How does a small helical protein grip the face of a beta sheet? On this target, a DUF503 domain-containing protein from a Deltaproteobacteria bacterium, the site is a stretch of mostly hydrophobic side chains and adjoining loop, bordered by charged residues. A binder has to fit that surface while paying for any polar group it takes out of water.

The target sequence: MFVGLVKMSVYIPEGHSLKEKRRILNIIKDRVRNKMNIVVAEVGEQDLWQRAELGFAVVSNDSSFVDSIVTKTTEMIEGIIPGHIIDRKYEIISF

The starting design, a 68-residue minibinder with two helices at the interface: SESPASLVSEKLFRLFDELFDARERLRASPSSPAAREEFKEVARELQREQELYIREAEEEEEERRRRQ

Folding the sequences together gives this model.
Amino acid sequence: MFVGLVKMSVYIPEGHSLKEKRRILNIIKDRVRNKMNIVVAEVGEQDLWQRAELGFAVVSNDSSFVDSIVTKTTEMIEGIIPGHIIDRKYEIISF
Amino acid sequence: SESPASLVSEKLFRLFDELFDARERLRASPSSPAAREEFKEVARELQREQELYIREAEEEEEERRRRQ
């Protein structure tokens, strides 16, 4: 079993309120869920307007599948907020 | 009352917190079989709850279309 664990910090320059931040995050969450069958969660920085910490996880018996899904999901998020992924951490953990 | 997808969503997001906490404990004790097993079990539960969430959301969407 392989677990791909991703955490990324994003900057939201249009975030002049939590409502505007929520709108942008919902676009990301809905598109990733609909296209990749992956749930993206806000895992930190919930009270900041212009920052979010997003996380998702991929579980499979195939590490190449994990890498592919992580890559595609990350590219999808980058396409929605181009140039605003400040930091990303990706790990594969095998069992 | 609440939809099944809403209830699954609440548990799912708590599992994200648990998964990241378990990862940090594993990072602190990389050779610990207990820390590895905890992370593995939380990851399996997260995968299962995610599948339930997506399935329930799809069923609610399909049911809504049937009633139009």
């Amino acid at each position: 079993m392989f677990v791909g664990l991703v955490k990324m910090s994003v900057y939201i320059p249009e975030g002049h309120s939590l409502k505007e931040k929520r709108r942008i995050l919902n676009i990301i969450k809905d598109r990733v869920r609909n296209k990749m069958n992956i749930v993206v969660a806000e895992v930190g920085e919930q009270d900041l307007w212009q920052r979010a910490e997003l996380g998702f996880a991929v579980v499979s018996n195939d590490s190449s599948f994990v890498d592919s899904i992580v890559t595609k999901t990350t590219e999808m998020i980058e396409g929605i907020i181009p140039g605003h992924i400040i930091d990303r951490k990706y790990e594969i953990i095998s069992f | 009352s609440e939809s099944p997808a809403s209830l699954v969503s609440e548990k799912l997001f708590r599992l994200f917190d648990e998964l990241f906490d378990a990862r940090e404990r594993l990072r602190a004790s990389p050779s610990s079989p207990a820390a590895r097993e905890e992370f593995k079990e939380v990851a399996r539960e997260l995968q299962r709850e995610q599948e339930l969430y997506i399935r329930e959301a799809e069923e609610e969407e399909e049911e809504r279309r049937r009633r139009q």

Nothing here is measured in a lab: every structure and outcome comes from a computer model. Each variant is compared with the parent sequence, the best design so far. Residues belong to the binder unless marked as the target's.

## Variant 1: Phe13, Lys40 and Gln47

What happens with tryptophan in place of Phe13, arginine in place of Lys40 and glutamate in place of Gln47? Phe13 rests on target Ala41, Lys40 meets target Met1 and Phe95, and Gln47 hydrogen-bonds to the backbone of target Val59.

Prediction: The variant ranks lower. Trp13 only grazes the target, Arg40 loses target Met1, and Glu47 loses the hydrogen bond. Any of these losses could be responsible.

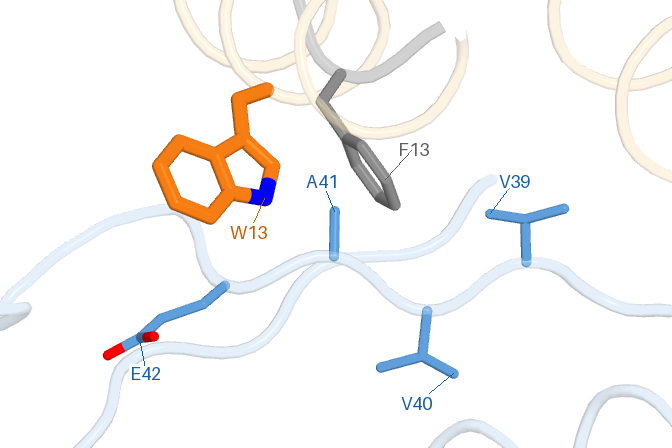
Tryptophan (orange) in place of Phe13 (gray), with target Val39 through Glu42 in blue. Only one of the repeated predictions is pictured each time, with dashes for its possible hydrogen bonds; the text follows the consensus of the predictions, so the two can differ.

## Variant 2: Gln47

How does tyrosine fare in place of Gln47, which both touches target Val59 and bonds to its backbone?

Prediction: The modelled interface deteriorates. The model cannot place this variant reliably, so its contacts are unknown. A bulky ring may be a poor substitute for the slender amide.

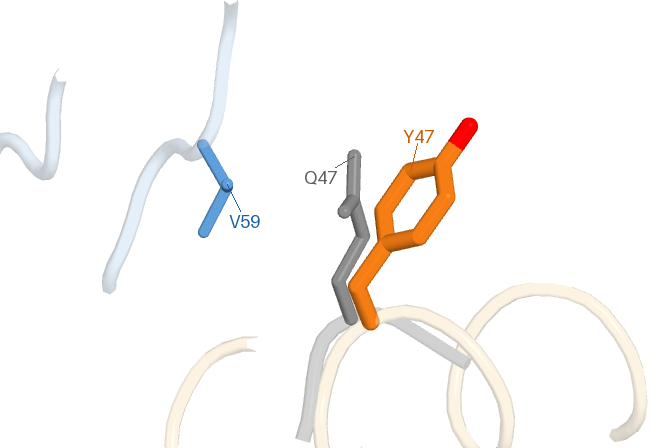
Tyrosine in place of Gln47, overlaid on the parent's pose near target Val59.

## Variant 3: Lys40

Lys40 lies against target Met1 and Phe95. What does reversing its charge, with glutamate in its place, do?

Prediction: It ranks lower. Glu40 keeps only target Phe95, which Arg36 and Phe39 no longer cover. That residue ends the target chain as modelled, so its terminal carboxylate may repel the new negative charge.

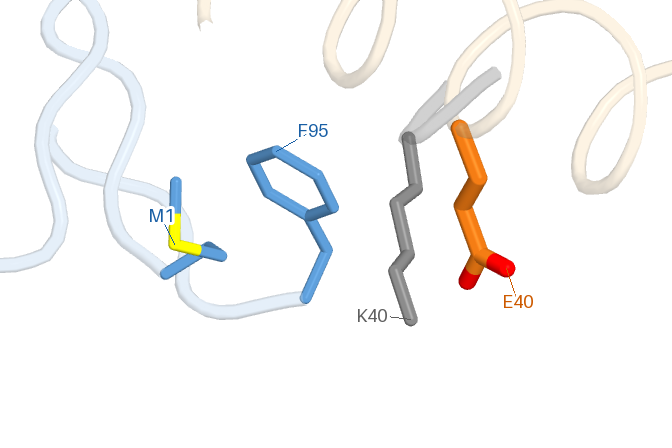
Glutamate in place of Lys40, with target Met1 and Phe95.

## Variant 4: Leu19

What about glutamate in place of Leu19, which sits against target Leu5 in the sheet?

Prediction: This one ranks far lower, and no dependable bound structure emerges. The likely cost is stripping water from a carboxylate to press it onto a hydrophobic surface.

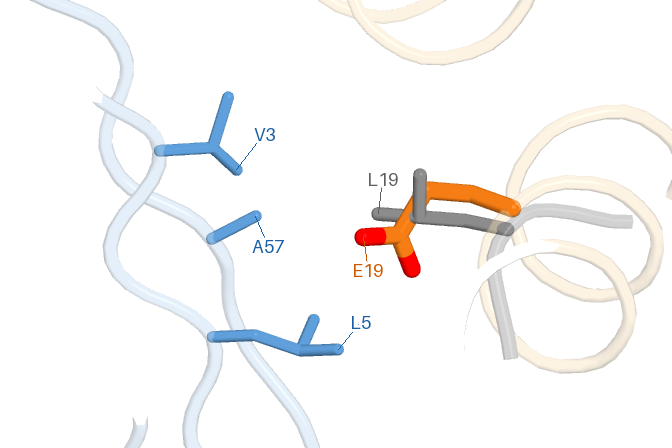
Glutamate in place of Leu19, overlaid on the parent's pose near target Val3, Leu5 and Ala57.

## Variant 5: Lys11, Phe16 and Asp17

What comes of arginine in place of Lys11, valine in place of Phe16 and arginine in place of Asp17? Of these first-helix residues, only Phe16 makes steady contact, with target Ala41, Val43 and Phe56.

Prediction: The modelled interface improves greatly, and this becomes the parent sequence. Val16 keeps target Ala41, Arg17 brushes target Ala41 through Val43, and Arg11 has no steady partner. Phe20 now reaches target Val6 and Phe56, while Gln50 moves its hydrogen bond from the backbone of target Val39 to that of target Asn37.

The smaller valine may let Phe20 settle onto the sheet, and arginine may suit nearby target Glu42 better than aspartate does. No single mutation can take the credit.

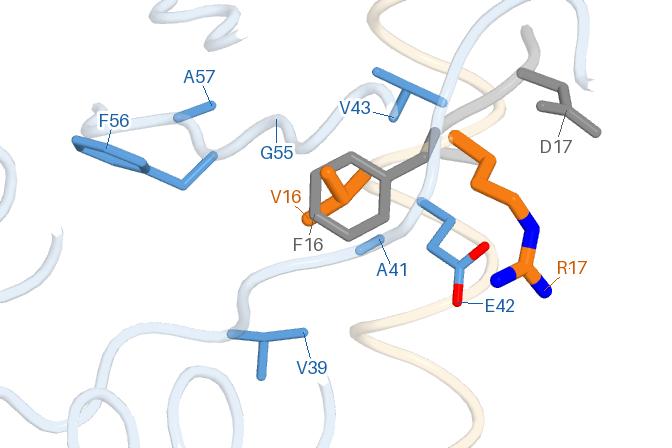
Valine in place of Phe16 and arginine in place of Asp17, with target Ala41, Glu42, Val43 and Phe56.

## Variant 6: Ser9

Does alanine in place of Ser9, which just grazes target Arg33, change anything?

Prediction: The variant ranks higher and is carried forward. Ala9 lightly touches target Arg33 and Val39, and Phe20 loses target Lys7. These shifts explain little; alanine's greater preference for helices may be what helps.

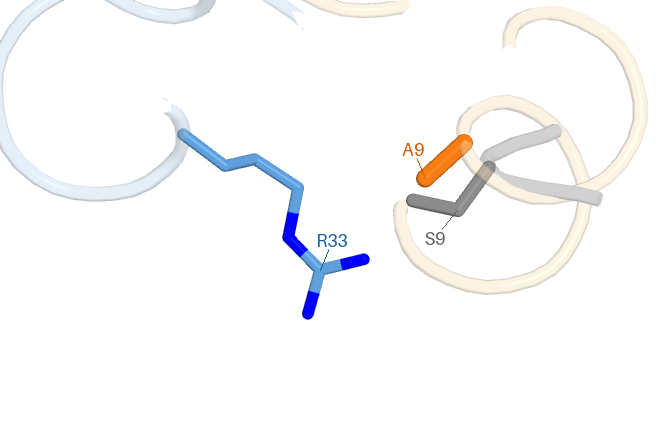
Alanine in place of Ser9, beside target Arg33.

## Variant 7: Arg23

Arg23 lies along target Leu5 and Ile93 and forms a salt bridge with target Glu91. How does histidine do in its place?

Prediction: It ranks below the parent sequence. His23 keeps target Leu5 and hydrogen-bonds to target Glu91, but loses target Ile93. With gains elsewhere, including a salt bridge from Glu24 to target Lys7, the contacts do not clearly explain the drop.

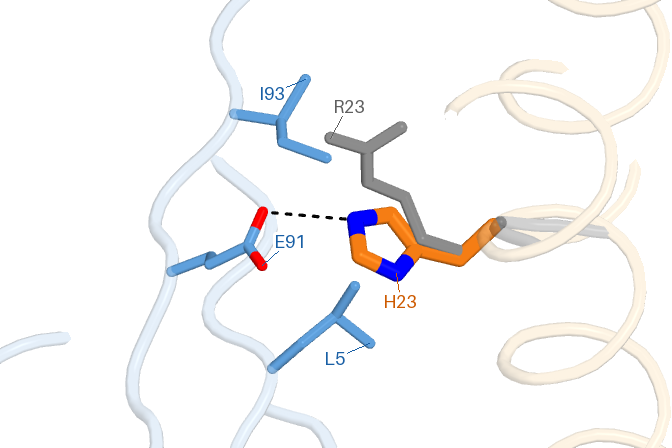
Histidine in place of Arg23, with target Leu5, Glu91 and Ile93.

## Variant 8: Leu46

What is the effect of proline in place of Leu46, a second-helix residue in faint contact with target Ala57 and Val59?

Prediction: The modelled interface deteriorates sharply. Pro46 makes no lasting contact, Arg44 leaves target Met1, and Gln50 loses its bond to target Asn37. Proline lacks the backbone NH that a helix relies on, so it probably distorts this stretch and displaces its neighbors.

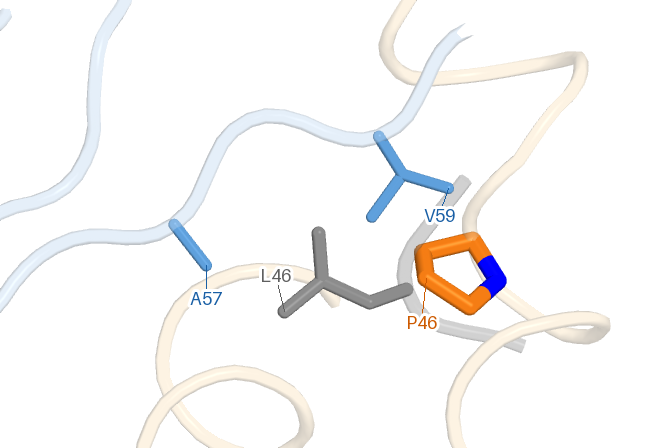
Proline in place of Leu46, with target Ala57 and Val59.

## Variant 9: Tyr53

Tyr53 leans on target Arg33 and Asn37. What happens with phenylalanine in its place, removing only the hydroxyl?

Prediction: The ranking hardly moves, and the parent sequence keeps tyrosine. Phe53 touches the same residues, and Ser6 gains a hydrogen bond to target Arg33. The ring seems sufficient for this packing.

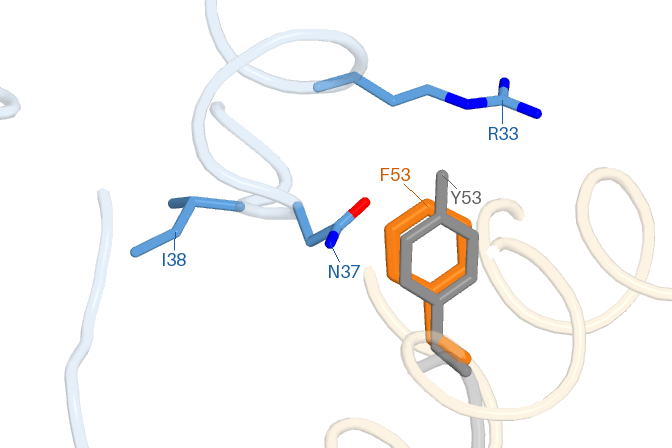
Phenylalanine in place of Tyr53, with target Arg33, Asn37 and Ile38.

## Variant 10: Glu24, Phe39 and Gln50

How about histidine in place of Glu24, methionine in place of Phe39 and isoleucine in place of Gln50? Glu24 skims target Lys7, Phe39 covers target Val3, Leu5, Ile93 and Phe95, and Gln50 bonds to the backbone of target Asn37.

Prediction: The combination ranks far lower, with its position on the target uncertain. Losing the broad ring of Phe39 is a plausible cause, as is losing the amide of Gln50, but their effects cannot be separated.

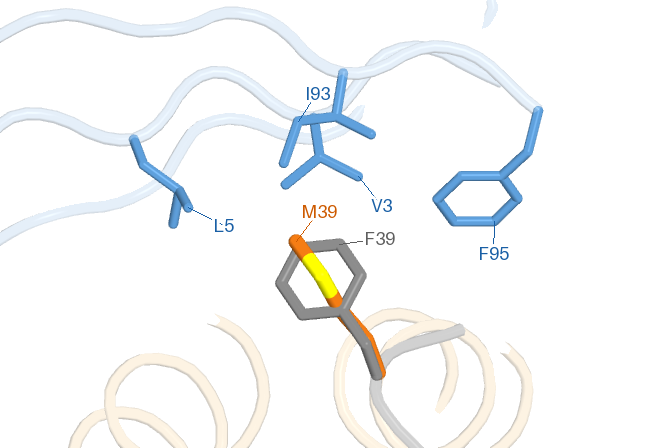
Methionine in place of Phe39, overlaid on the parent's pose near target Val3, Leu5, Ile93 and Phe95.

## Variant 11: Phe20

Phe20 nestles among target Leu5, Val6, Val43, Gly55 and Phe56. What does tyrosine do in its place?

Prediction: The variant ranks lower. Tyr20 keeps most of the packing and even hydrogen-bonds to the backbone of target Val6 and Phe56. Those bonds may not repay the cost of taking a hydroxyl out of water.

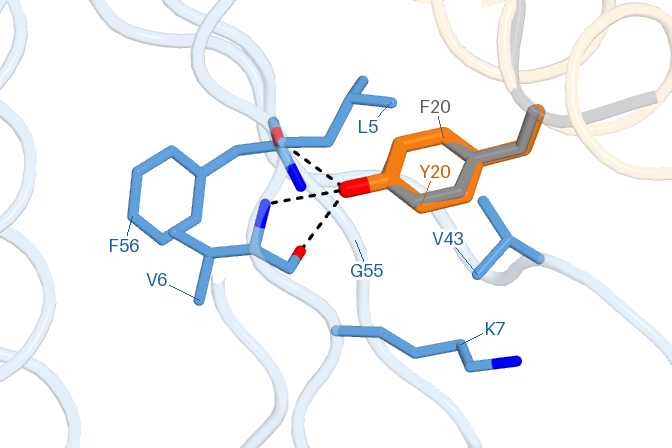
Tyrosine in place of Phe20, with target Leu5, Val6, Val43 and Phe56.

## Variant 12: Leu19, Phe20 and Arg36

What follows from glycine in place of Leu19, leucine in place of Phe20 and leucine in place of Arg36? Leu19 touches target Leu5, Phe20 spans the patch just described, and Arg36 brushes target Ser94 and Phe95.

Prediction: The modelled interface deteriorates. Gly19 scarcely reaches target Leu5, Leu20 retains only target Leu5 and Val43, and Leu36 has no steady partner. Thinner hydrophobic packing and glycine's flexibility may both contribute.

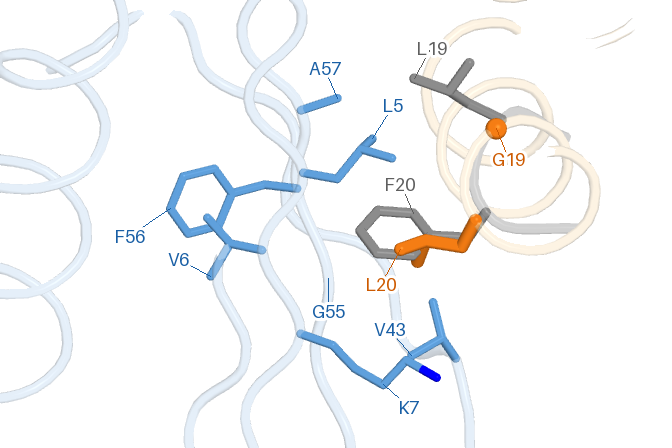
Leucine in place of Phe20 and glycine in place of Leu19, with target Leu5, Val43, Gly55 and Phe56.

## Variant 13: Arg44

How does the design respond to tyrosine in place of Arg44, which rests on target Met1?

Prediction: It ranks about level, so arginine stays. Tyr44 touches target Met1 and Phe95, and Gln47 also reaches target Met1. Extra contact with the ends of the target chain appears to be worth little here.

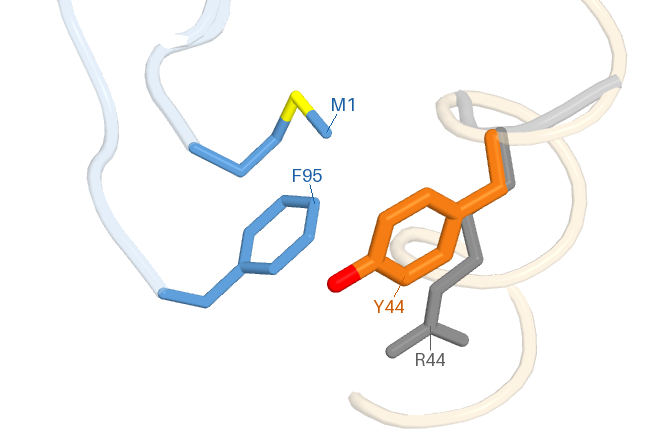
Tyrosine in place of Arg44, with target Met1 and Phe95.

## Variant 14: Phe20

What about tryptophan in place of Phe20, the ring against target Leu5, Val6, Val43, Gly55 and Phe56?

Prediction: The variant ranks far lower. Trp20 trades target Phe56 for target Lys7, Val16 leaves target Ala41, and Gln50 switches its backbone partner from target Asn37 to target Ala57. Such widespread changes suggest that the larger ring pushes the binder out of position.

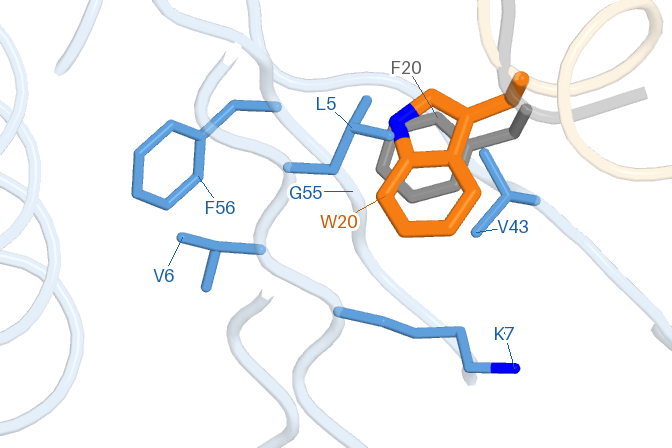
Tryptophan in place of Phe20, with target Leu5, Lys7, Val43 and Phe56.

## Variant 15: Arg36

Arg36 makes glancing contact with target Ser94 and Phe95. What does glutamine in its place do?

Prediction: The ranking is essentially unchanged, and the mutation is not kept. Gln36 makes no steady contact, which suggests that the arginine's light touch contributes little.

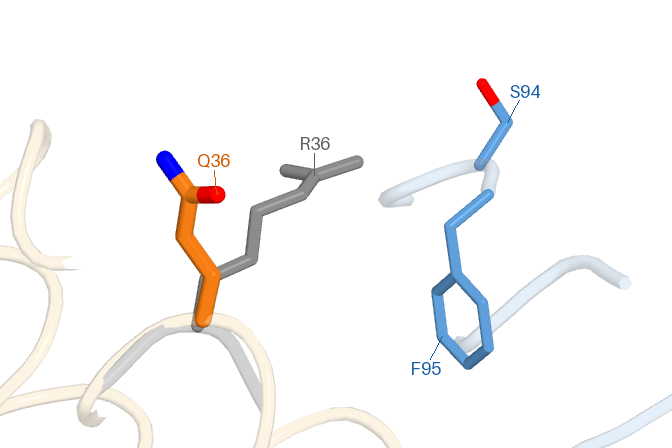
Glutamine in place of Arg36, with target Ser94 and Phe95.

## Variant 16: Arg23

How does lysine fare in place of Arg23, the partner of target Leu5, Glu91 and Ile93?

Prediction: The two rank about the same, and arginine remains. Lys23 preserves the salt bridge to target Glu91 and the packing against target Leu5 and Ile93, as might be expected of another long, positive side chain.

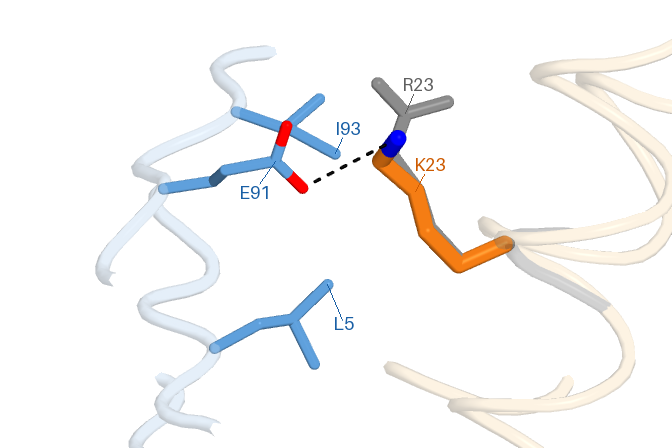
Lysine in place of Arg23, with target Leu5, Glu91 and Ile93.

## Variant 17: Ala57

The binder's own Ala57, on the second helix, has no steady contact with the target. What happens with valine in its place?

Prediction: The modelled interface improves, giving a new parent sequence. Val57 just reaches target Asn37. The added bulk may help cover this loop, though so faint a contact is a partial explanation at best.

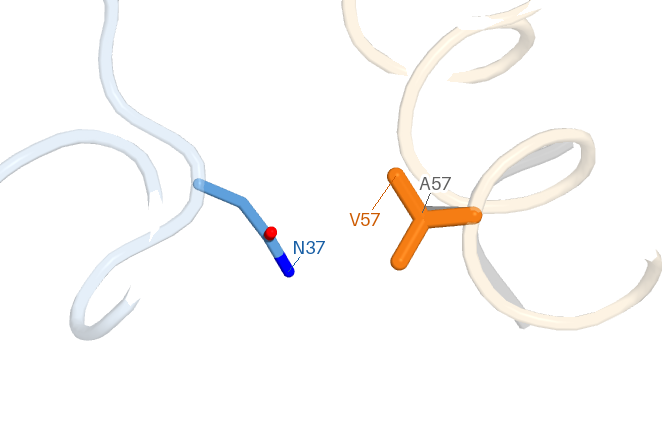
Valine in place of binder Ala57, near target Asn37.

## Variant 18: Arg23

What comes of glycine in place of Arg23, which still touches target Leu5 and Ile93 and pairs with target Glu91?

Prediction: The ranking holds about steady, and the parent sequence stands. Gly23 keeps none of those contacts, while Arg36 gains a hydrogen bond to the backbone of target Ser94. The salt bridge looks dispensable, perhaps because Arg27 can also pair with target Glu91.

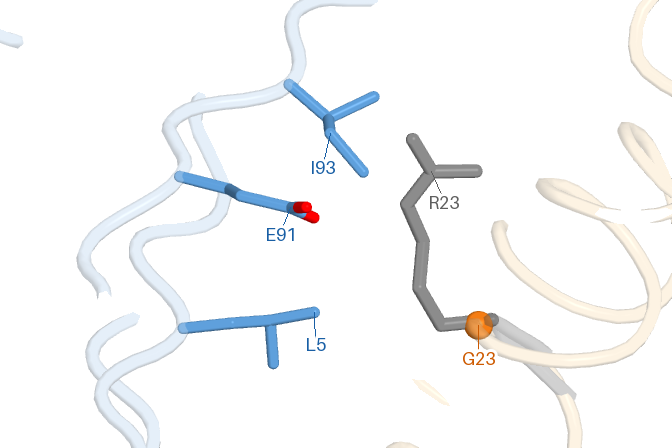
Glycine in place of Arg23, with target Leu5, Glu91 and Ile93.

## Variant 19: Leu12

What is the effect of glutamate in place of Leu12, which lies against Val39 in the target's loop?

Prediction: It ranks far lower. Glu12 still touches target Val39 and forms a salt bridge with target Arg33, but Ala9 loses that arginine and Gln50 loses its bond to target Asn37. The ion pair probably cannot make up for putting a charge on a hydrophobic contact.

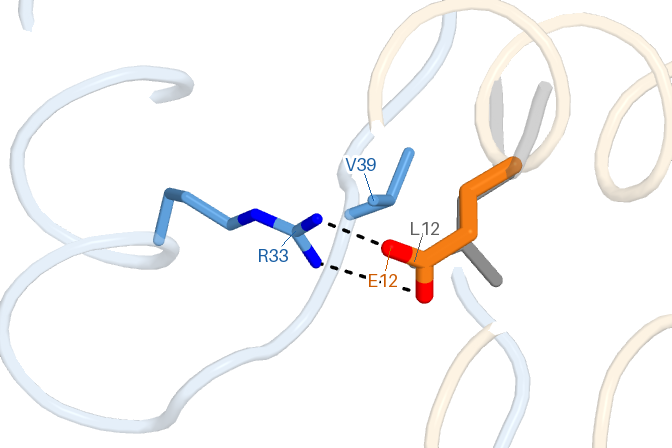
Glutamate in place of Leu12, with target Arg33 and Val39.

## What this target wants

The best design is variant 17, which ranks far above the start and has a confidently predicted interface. It carries alanine in place of Ser9, arginine in place of Lys11 and of Asp17, and valine in place of Phe16 and of Ala57.

Its sequence: SESPASLVAERLFRLVRELFDARERLRASPSSPAAREEFKEVARELQREQELYIREVEEEEEERRRRQ

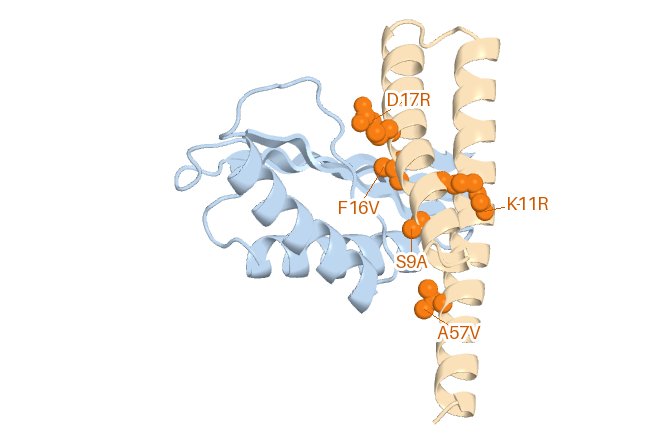
The final complex, with the target pale blue, the binder pale orange and the side chains that differ from the start as orange spheres.

The predictions favor a hydrophobic core of carefully matched size: leucine at 12 against target Val39, leucine at 19 against target Leu5, and phenylalanine at 20 on the patch around target Val43, Gly55 and Phe56. Phe13 covers target Val39 and Ala41, and Phe39 covers target Val3, Leu5, Ile93 and Phe95, although neither is tested alone. A compact valine at 16 is favored together with arginines at 11 and 17.

Around that core, the predictions favor small nonpolar residues, alanine at 9 and valine at 57, and prefer glutamine to tyrosine at 47. Gln50 supplies a modelled hydrogen bond to the backbone of target Asn37. There is more freedom at 36 and 44, at 53, where either ring tried serves, and at 23, which accepts lysine or glycine though not histidine.

They disfavor negative charge at 12, 19 and 40, a hydroxyl or larger ring at 20, and proline within the second helix. On this target, a new hydrogen bond or salt bridge is not expected to strengthen binding if it compromises the hydrophobic fit.